Researcher: The starting design is a nanobody against a MerR family transcriptional regulator from unclassified Chloroflexota, possibly just one domain of it.

Target: MSHQGADHAEQPFRGDRRLAKGVTRRAPTDTSLSLDKPIYTISVASEILQTHPRTLMMYEHLALVVPKRTSTNRRRFSQRDIRKLQAIQTLTRQHGVNLNGARYVLRLLRMLADNGVQPPAELRELDVKELDV

Starting nanobody: QVQLQESGGGLVQAGGSLRLSCKASGITFSTYIMTWYRQAPGKERELVALITTSGITLTVDSVKGRFTISRDNVQNTVYLEMNNLKPEDTAVYYCNAETSSSIRGYWGQGTQVTVSS

Co-folded model of the target and the binder:
């Protein structure tokens, strides 16, 4: 993977030719660490995850994802929190894994990723690289 | 083929205004949460503003009251209206599209905003 993929391996073209091709780059390589900034309110997080705020409160109570709190005690989720919640939701809703099982599956997937091993095909959609598991 | 195309960037004096647009194709736009990020040289890419499918918005404190996000689901376009621009708003602004079922999002190529003093 490279910032300089096919178009990036050559000098960048300026102007309309890039726009005319219309190919959108997926998640660019990031030299910064913005994933931990606590920005998402519970209402926005609930909409991203298509779940009820009570479900997110339950996940917090179970220590699956613990968002930071503001000085007025309001929850703020980071992007890393949201990604972990999305991964948990995929495991529970699509793969039938219960919540305790999801903890262990995520940890095992992270161990595989850390050792350069591809996960089973059914779980390859999960990107656990940046998760705090 | 998914395409997110940002436009509306440029050079503006401090106190000025710009309106960024991001036109999407290749997705069912109304089901995507749209986010503007920005990245200044040597800094982390940071979220600026987000609008959900139901129209709930979130704007970070550093731009609250100055920037407004909106969407037009007929034109498949998300907007960022930027008022009272400051030199610290200088950055490349990126459009991002995600759904609840997607672990990855789609990104535009970015548009440069430069605010001179």
């Amino acid at each position: 993977m490279s910032h300089q993929g096919a178009d990036h391996a050559e000098q960048p073209f300026r102007g309309d030719r890039r726009l005319a091709k219309g190919v959108t780059r997926r998640a660019p390589t990031d030299t910064s660490l913005s994933l931990d900034k606590p920005i998402y309110t519970i209402s926005v997080a609930s909409e991203i995850l298509q779940t009820h705020p009570r479900t997110l409160m339950m996940y917090e109570h179970l220590a699956l994802v613990v968002p930071k709190r503001t000085s007025t005690n309001r929850r703020r989720f980071s992007q890393r929190d949201i990604r972990k919640l999305q991964a948990i939701q995929t495991l529970t809703r699509q793969h039938g894994v219960n919540l305790n099982g999801a903890r262990y599956v995520l940890r095992l997937l992270r161990m595989l990723a850390d050792n350069g091993v591809q996960p089973p095909a059914e779980l390859r959609e999960l990107d656990v690289k940046e998760l705090d598991v | 083929q998914v395409q997110l195309q940002e436009s509306g960037g440029g050079l503006v004096q401090a106190g000025g205004s710009l309106r960024l647009s991001c036109k999407a194709s290749g997705i069912t736009f109304s089901t995507y949460i749209m986010t503007w990020y920005r990245q200044a040289p040597g800094k982390e890419r940071e979220l600026v503003a987000l609008i959900t499918t139901s129209g709930i918005t979130l704007t970070v404190d550093s731009v609250k009251g100055r920037f407004t996000i909106s969407r037009d689901n007929v034109q498949n376009t998300v907007y960022l209206e930027m008022n009272n621009l400051k030199p610290e708003d200088t950055a490349v602004y990126y459009c991002n599209a995600e759904t609840s079922s997607s672990i990855r999002g789609y990104w535009g190529q970015g548009t440069q905003v430069t605010v001179s003093s």

Numbering runs sequentially along each chain, with no antibody scheme. How does the binder sit?

Modeller: Every structure and outcome here is a computed prediction, not a laboratory measurement. The binder's CDR2 lies against target Y40, V44 and E47, while I33 in CDR1 rests on target I48. CDR3 reaches target residues including Q50, R83 and Q86, and the framework covers loop residues such as target P28, L33 and I39.

Researcher: Binder R104 in CDR3 only grazes target R26 and D127. What does the mutation R104N do?

Modeller: The variant ranks about level with the starting design, which remains the parent. The pose shifts, and asparagine just brushes target R25. Neither side chain appears to contribute much here.

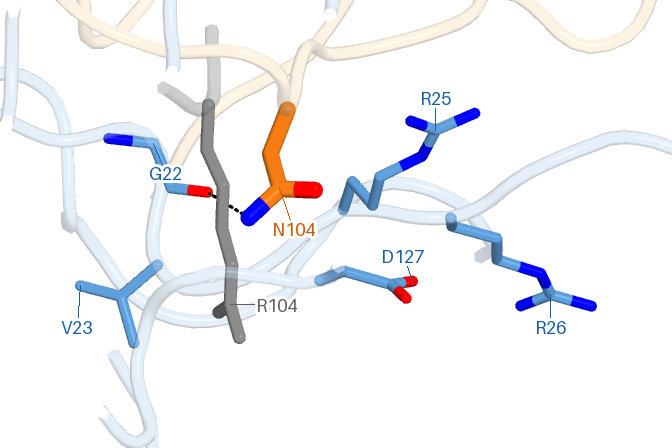
R104N near target R25, R26 and D127, with the old side chain gray, the new one orange and target residues blue. Dashes in these pictures mark polar contacts in a single prediction; the discussion ignores those that don't recur across predictions.

Researcher: What about L58Q? That CDR2 leucine packs against target Y40 and V44.

Modeller: Predicted affinity is higher, and this becomes the parent. Glutamine still touches target V44 and hydrogen-bonds to target T41 and the backbone of I39 and T41. Its amide probably satisfies polar groups that leucine cannot. As the binder moves, its E98 and S100 also gain hydrogen bonds, while its L47 loses packing.

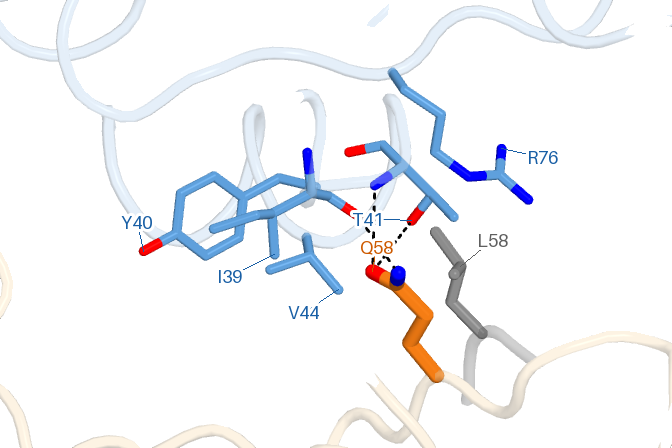
L58Q with target I39, Y40, T41 and V44.

Researcher: Nearby, binder I56 leans on target E47. How does I56R fare?

Modeller: It ranks higher and is carried forward. Arginine forms a salt bridge with target E47 and lies along S43 and V44. Charge pairing may help, though the shifted pose also separates two positive residues, binder K64 and target R74.

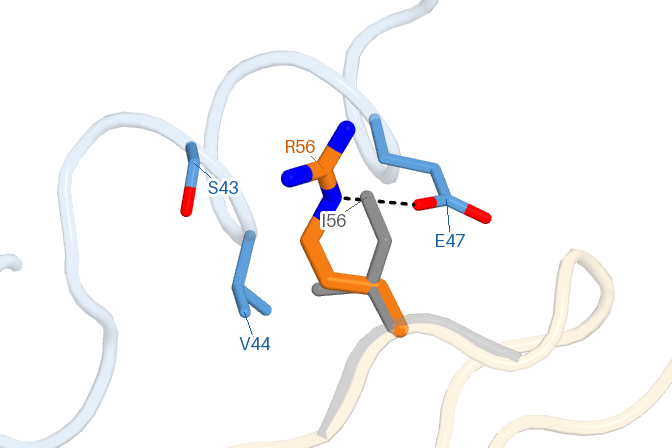
I56R with target S43, V44 and E47, the old binder overlaid on the new pose.

Researcher: Binder Q58 bonds to the backbone of target I39 and T41. Can Q58H do that job?

Modeller: The mutation is predicted to be very harmful. No reliable pose emerges, so there are no new contacts to interpret. Perhaps a rigid ring cannot reproduce the amide's bonding geometry.

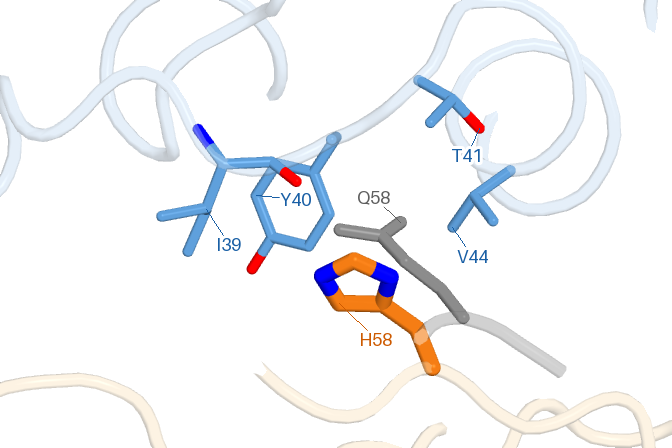
Q58H with target I39, Y40, T41 and V44.

Researcher: Next is T53P+E98M. Binder T53 skims target E47, and E98 in CDR3 hydrogen-bonds to target Y40 and Q79.

Modeller: This variant ranks far higher and takes over as parent. Proline still only skims target E47, methionine packs against target I48, and binder W107 settles on target L33. Methionine may suit this hydrophobic spot better than a charge, and proline may stiffen CDR2, but their contributions cannot be separated.

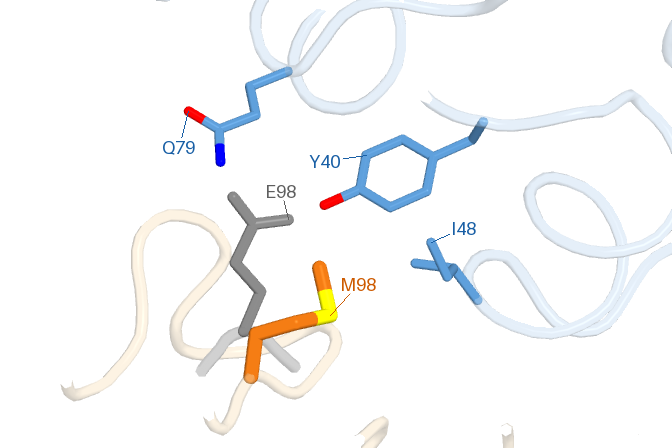
E98M with target Y40, I48 and Q79.

Researcher: And S100T+G105S? Binder S100 has a backbone hydrogen bond to target Q86, whereas G105 has no lasting contact.

Modeller: Predicted affinity is much lower. Threonine meets target I48 but loses the Q86 bond, and S105 finds no steady partner. Binder I103 also loses its backbone hydrogen bond to target Q79 and its packing on Q79 and I82. The pair alone cannot tell us which mutation is responsible.

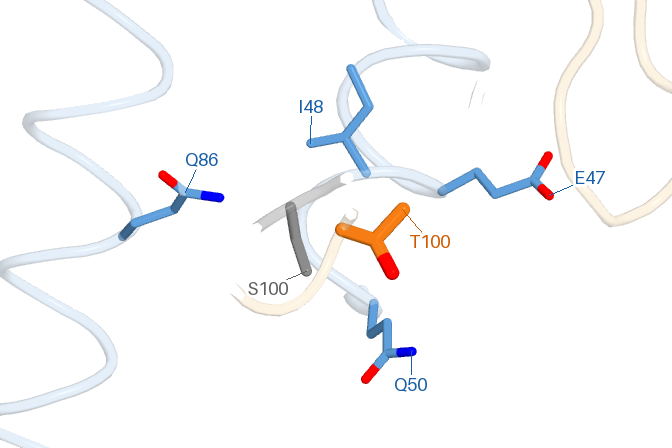
S100T with target E47, I48, Q50 and Q86.

Researcher: Then what about S100T alone, at the serine bonded to target Q86?

Modeller: It too ranks far below the parent. Threonine keeps that bond and touches target I48, yet binder I103 loses its bond to target Q79 and its contact with I82. The extra methyl group may disturb how CDR3 sits.

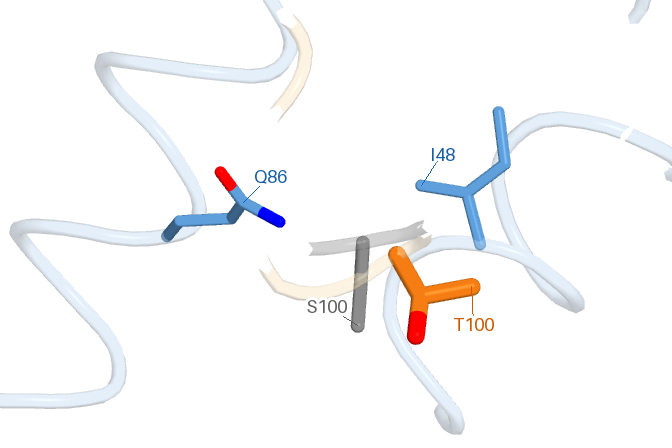
S100T with target I48 and Q86.

Researcher: Suppose it is I33L+S100T, also changing the binder isoleucine that rests on target I48?

Modeller: That is predicted to be harmful, though less severely. Leucine stays on target I48, and threonine bonds to Q86 and the I48 backbone. Binder I103 and R104 lose their packing on target Q79 and L35, respectively, again suggesting a displaced CDR3.

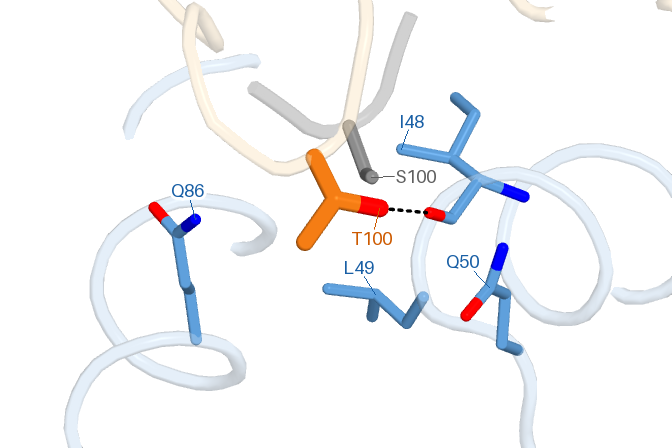
S100T with target I48, L49, Q50 and Q86.

Researcher: Binder S101 makes no persistent contact with the target. What happens with S101K?

Modeller: The variant ranks lower. The pose shifts and lysine barely reaches target Q86, but the contacts do not explain the drop.

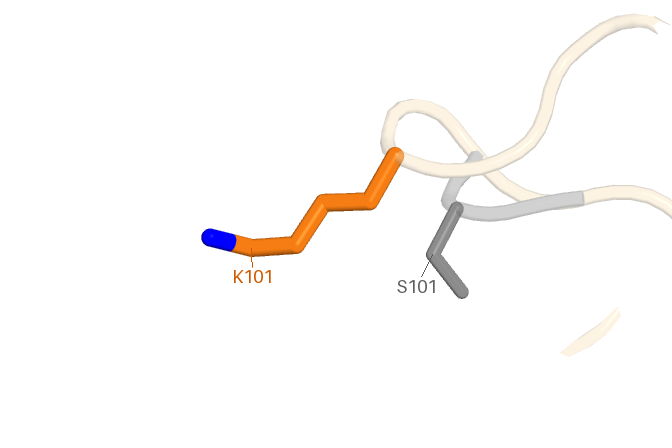
S101K, with no target residue close enough to draw.

Researcher: Binder R56 pairs with target E47 and packs along S43 and V44. How does R56K compare?

Modeller: Lysine gives lower predicted affinity. It keeps the salt bridge but loses the packing, so a positive charge alone seems insufficient to match arginine.

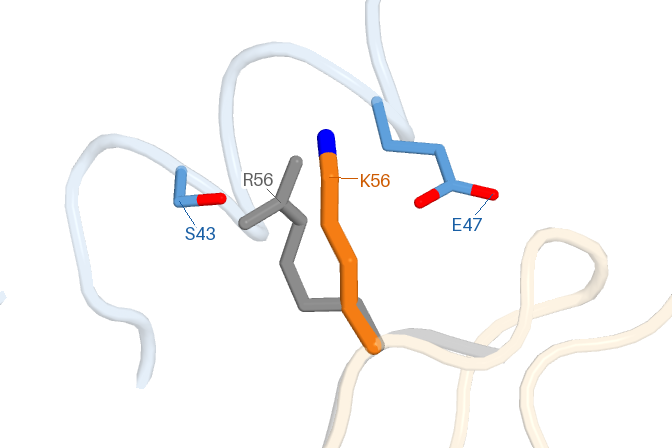
R56K with target S43 and E47, the old binder overlaid on the new pose.

Researcher: Now S100T+S102T. Of these binder serines, S100 bonds to target Q86 and S102 has no regular partner.

Modeller: Together they are predicted to be harmful. T100 trades the Q86 bond for contact with target I48, T102 stays unengaged, and binder M98 picks up target Y40. Every variant containing S100T ranks below the parent, so the effect of S102T is unclear.

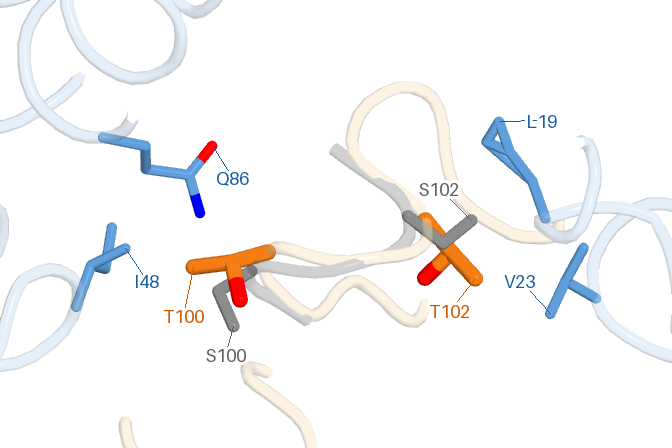
S100T+S102T with target L19, V23, I48 and Q86, the old binder overlaid on the new pose.

Researcher: What does G105S do by itself, given that this binder glycine has no stable target contact?

Modeller: Predicted affinity falls sharply. Serine makes no stable contact either, but binder I103 loses its bond to target Q79, and R104 leaves target L35. Glycine may permit a backbone shape that positions those neighbours.

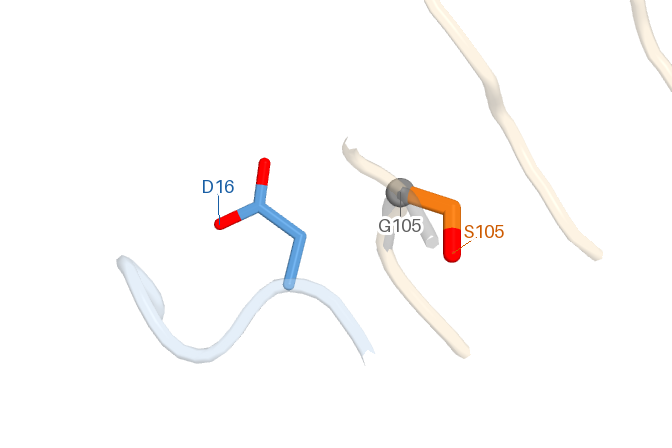
G105S with target D16, the old binder overlaid on the new pose.

Researcher: Binder Y106, next door, also lacks a steady contact. And Y106S?

Modeller: It is predicted to be harmless, with no gain, so the parent stays. Serine remains unengaged, suggesting the ring is dispensable. Binder M98 slips off target I48 without evident cost.

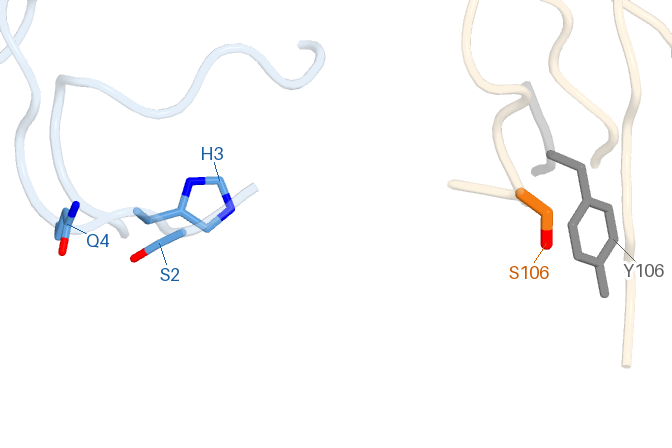
Y106S with target S2, H3 and Q4.

Researcher: R56I would restore the original residue, replacing the arginine that spans target S43, V44 and E47. How does it rank?

Modeller: About the same as the parent, which keeps its arginine. Isoleucine only grazes those three residues, while binder W107 gains contact with target P28. The salt bridge thus seems optional in this background, and the contacts leave unexplained why isoleucine fares better than lysine.

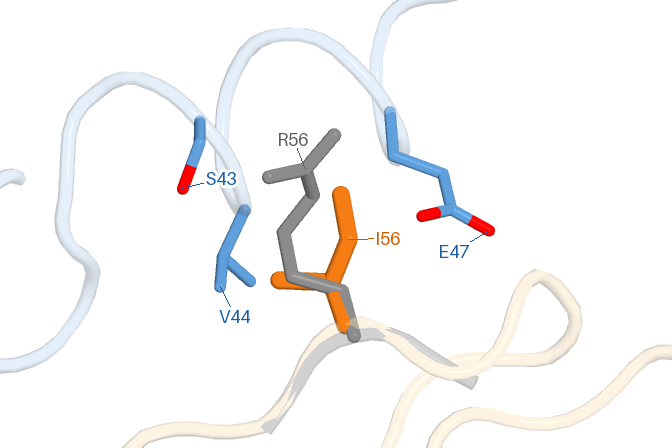
R56I with target S43, V44 and E47, the old binder overlaid on the new pose.

Researcher: In this parent, binder R104 packs on target L35 and sits near the positive target R83. What about R104K?

Modeller: It ranks lower. Lysine leaves target L35 and lies against R83, probably giving up useful packing while keeping the repulsion.

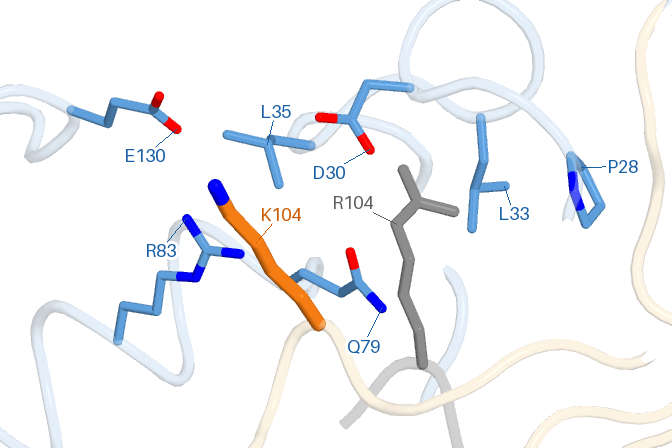
R104K with target L33, L35, Q79 and R83.

Researcher: Binder M98 touches target I48. What is the prediction for M98F?

Modeller: A much lower affinity is predicted. Phenylalanine contacts both target Y40 and I48, but binder I103 loses its hold on target Q79, and R104 comes off target L35. The bulky, rigid ring may push CDR3 out of place.

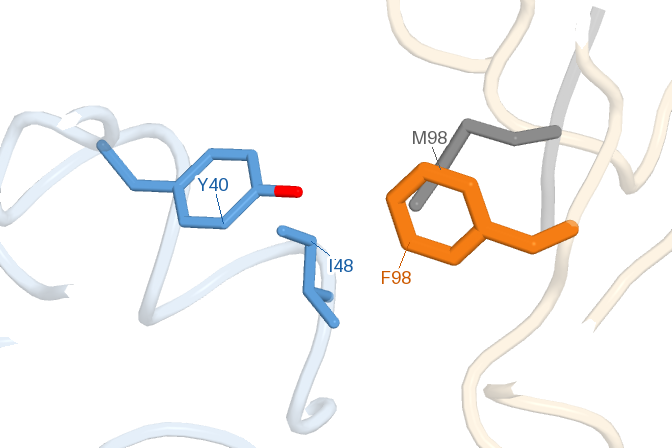
M98F with target Y40 and I48.

Researcher: Back at binder R104, on target L35 and near R83, how does R104H do?

Modeller: Histidine ranks below the parent. It hydrogen-bonds to target R83 and packs against it, but gives up L35, as lysine does. That contact may be what makes arginine useful now; it is absent in the starting design, where asparagine does as well.

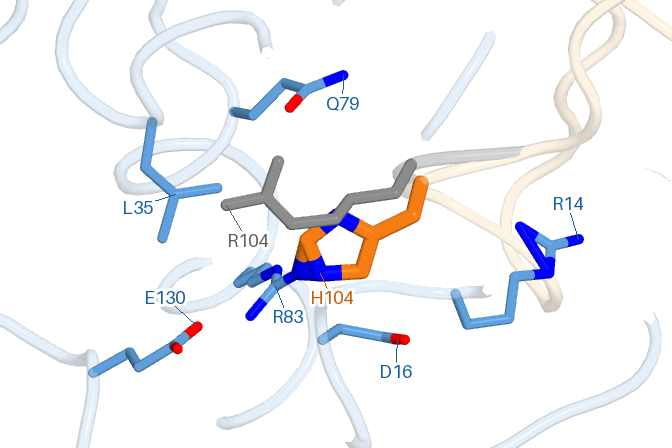
R104H with target L35, Q79 and R83, the old binder overlaid on the new pose.

Researcher: Consider Q58V+I103Y. Binder Q58 bonds to the backbone of target I39 and T41, while I103 bonds to target Q79 and packs on Q79 and I82.

Modeller: The pair is predicted to be very harmful. Valine, whose side chain cannot hydrogen-bond, just packs on target V44, and tyrosine lies on target R83 instead of Q79 and I82. Binder E44 also loses its salt bridge to target K37. Two likely anchors go at once, so neither mutation can be blamed alone.

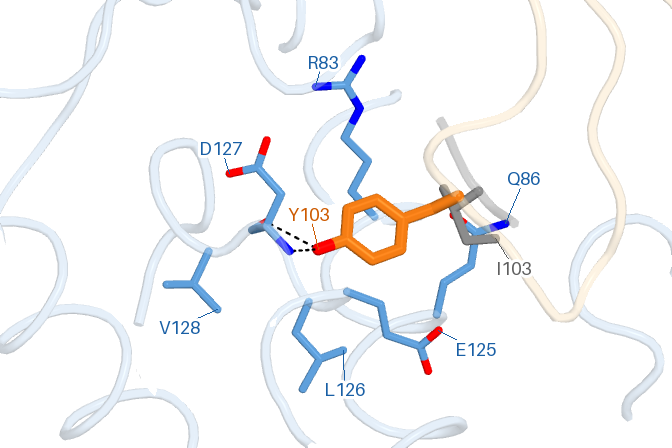
I103Y with target R83, Q86 and L126, the old binder overlaid on the new pose.

Researcher: Which design is best overall?

Modeller: The one carrying T53P+I56R+L58Q+E98M. It ranks far above the start, and its interface is predicted with confidence.

Final nanobody: QVQLQESGGGLVQAGGSLRLSCKASGITFSTYIMTWYRQAPGKERELVALITPSGRTQTVDSVKGRFTISRDNVQNTVYLEMNNLKPEDTAVYYCNAMTSSSIRGYWGQGTQVTVSS

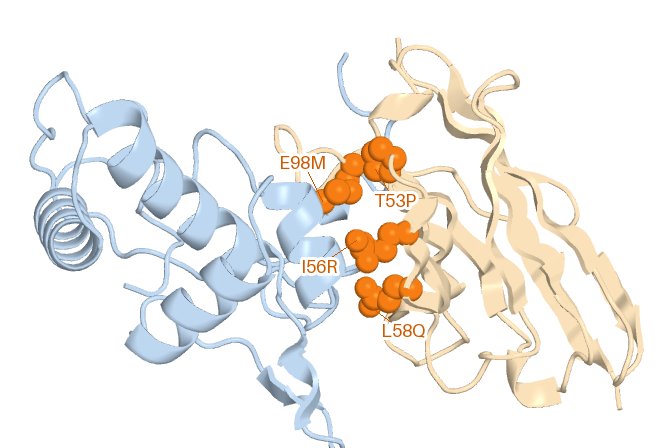
The final complex, with the target pale blue, the binder pale orange and side chains that differ from the start as orange spheres.

Researcher: So what does this target want from a binder?

Modeller: In CDR2, the predictions favor glutamine at 58, bonding to the backbone of target I39 and T41, over leucine or histidine. Binder L50 covers target Y40 and V44, and T52 and S54 bond to target E47. Arginine or isoleucine serves at 56, while lysine does less well. Proline at 53 and flexible, hydrophobic methionine at 98 are favored as a pair. The framework adds packing on target L33 and I39 and salt bridges to K37 and R74, though no variant mutates those binder residues.

In CDR3, the predictions favor serine at 100, glycine at 105 and arginine at 104 against target L35, with I103 lying on target Q79 and I82. Every large drop with an interpretable pose loses the backbone bond from binder 103 to target Q79. They argue against phenylalanine at 98, threonine at 100, lysine at 101 and serine at 105, whose apparent cost is a reminder that even a residue without target contacts can matter.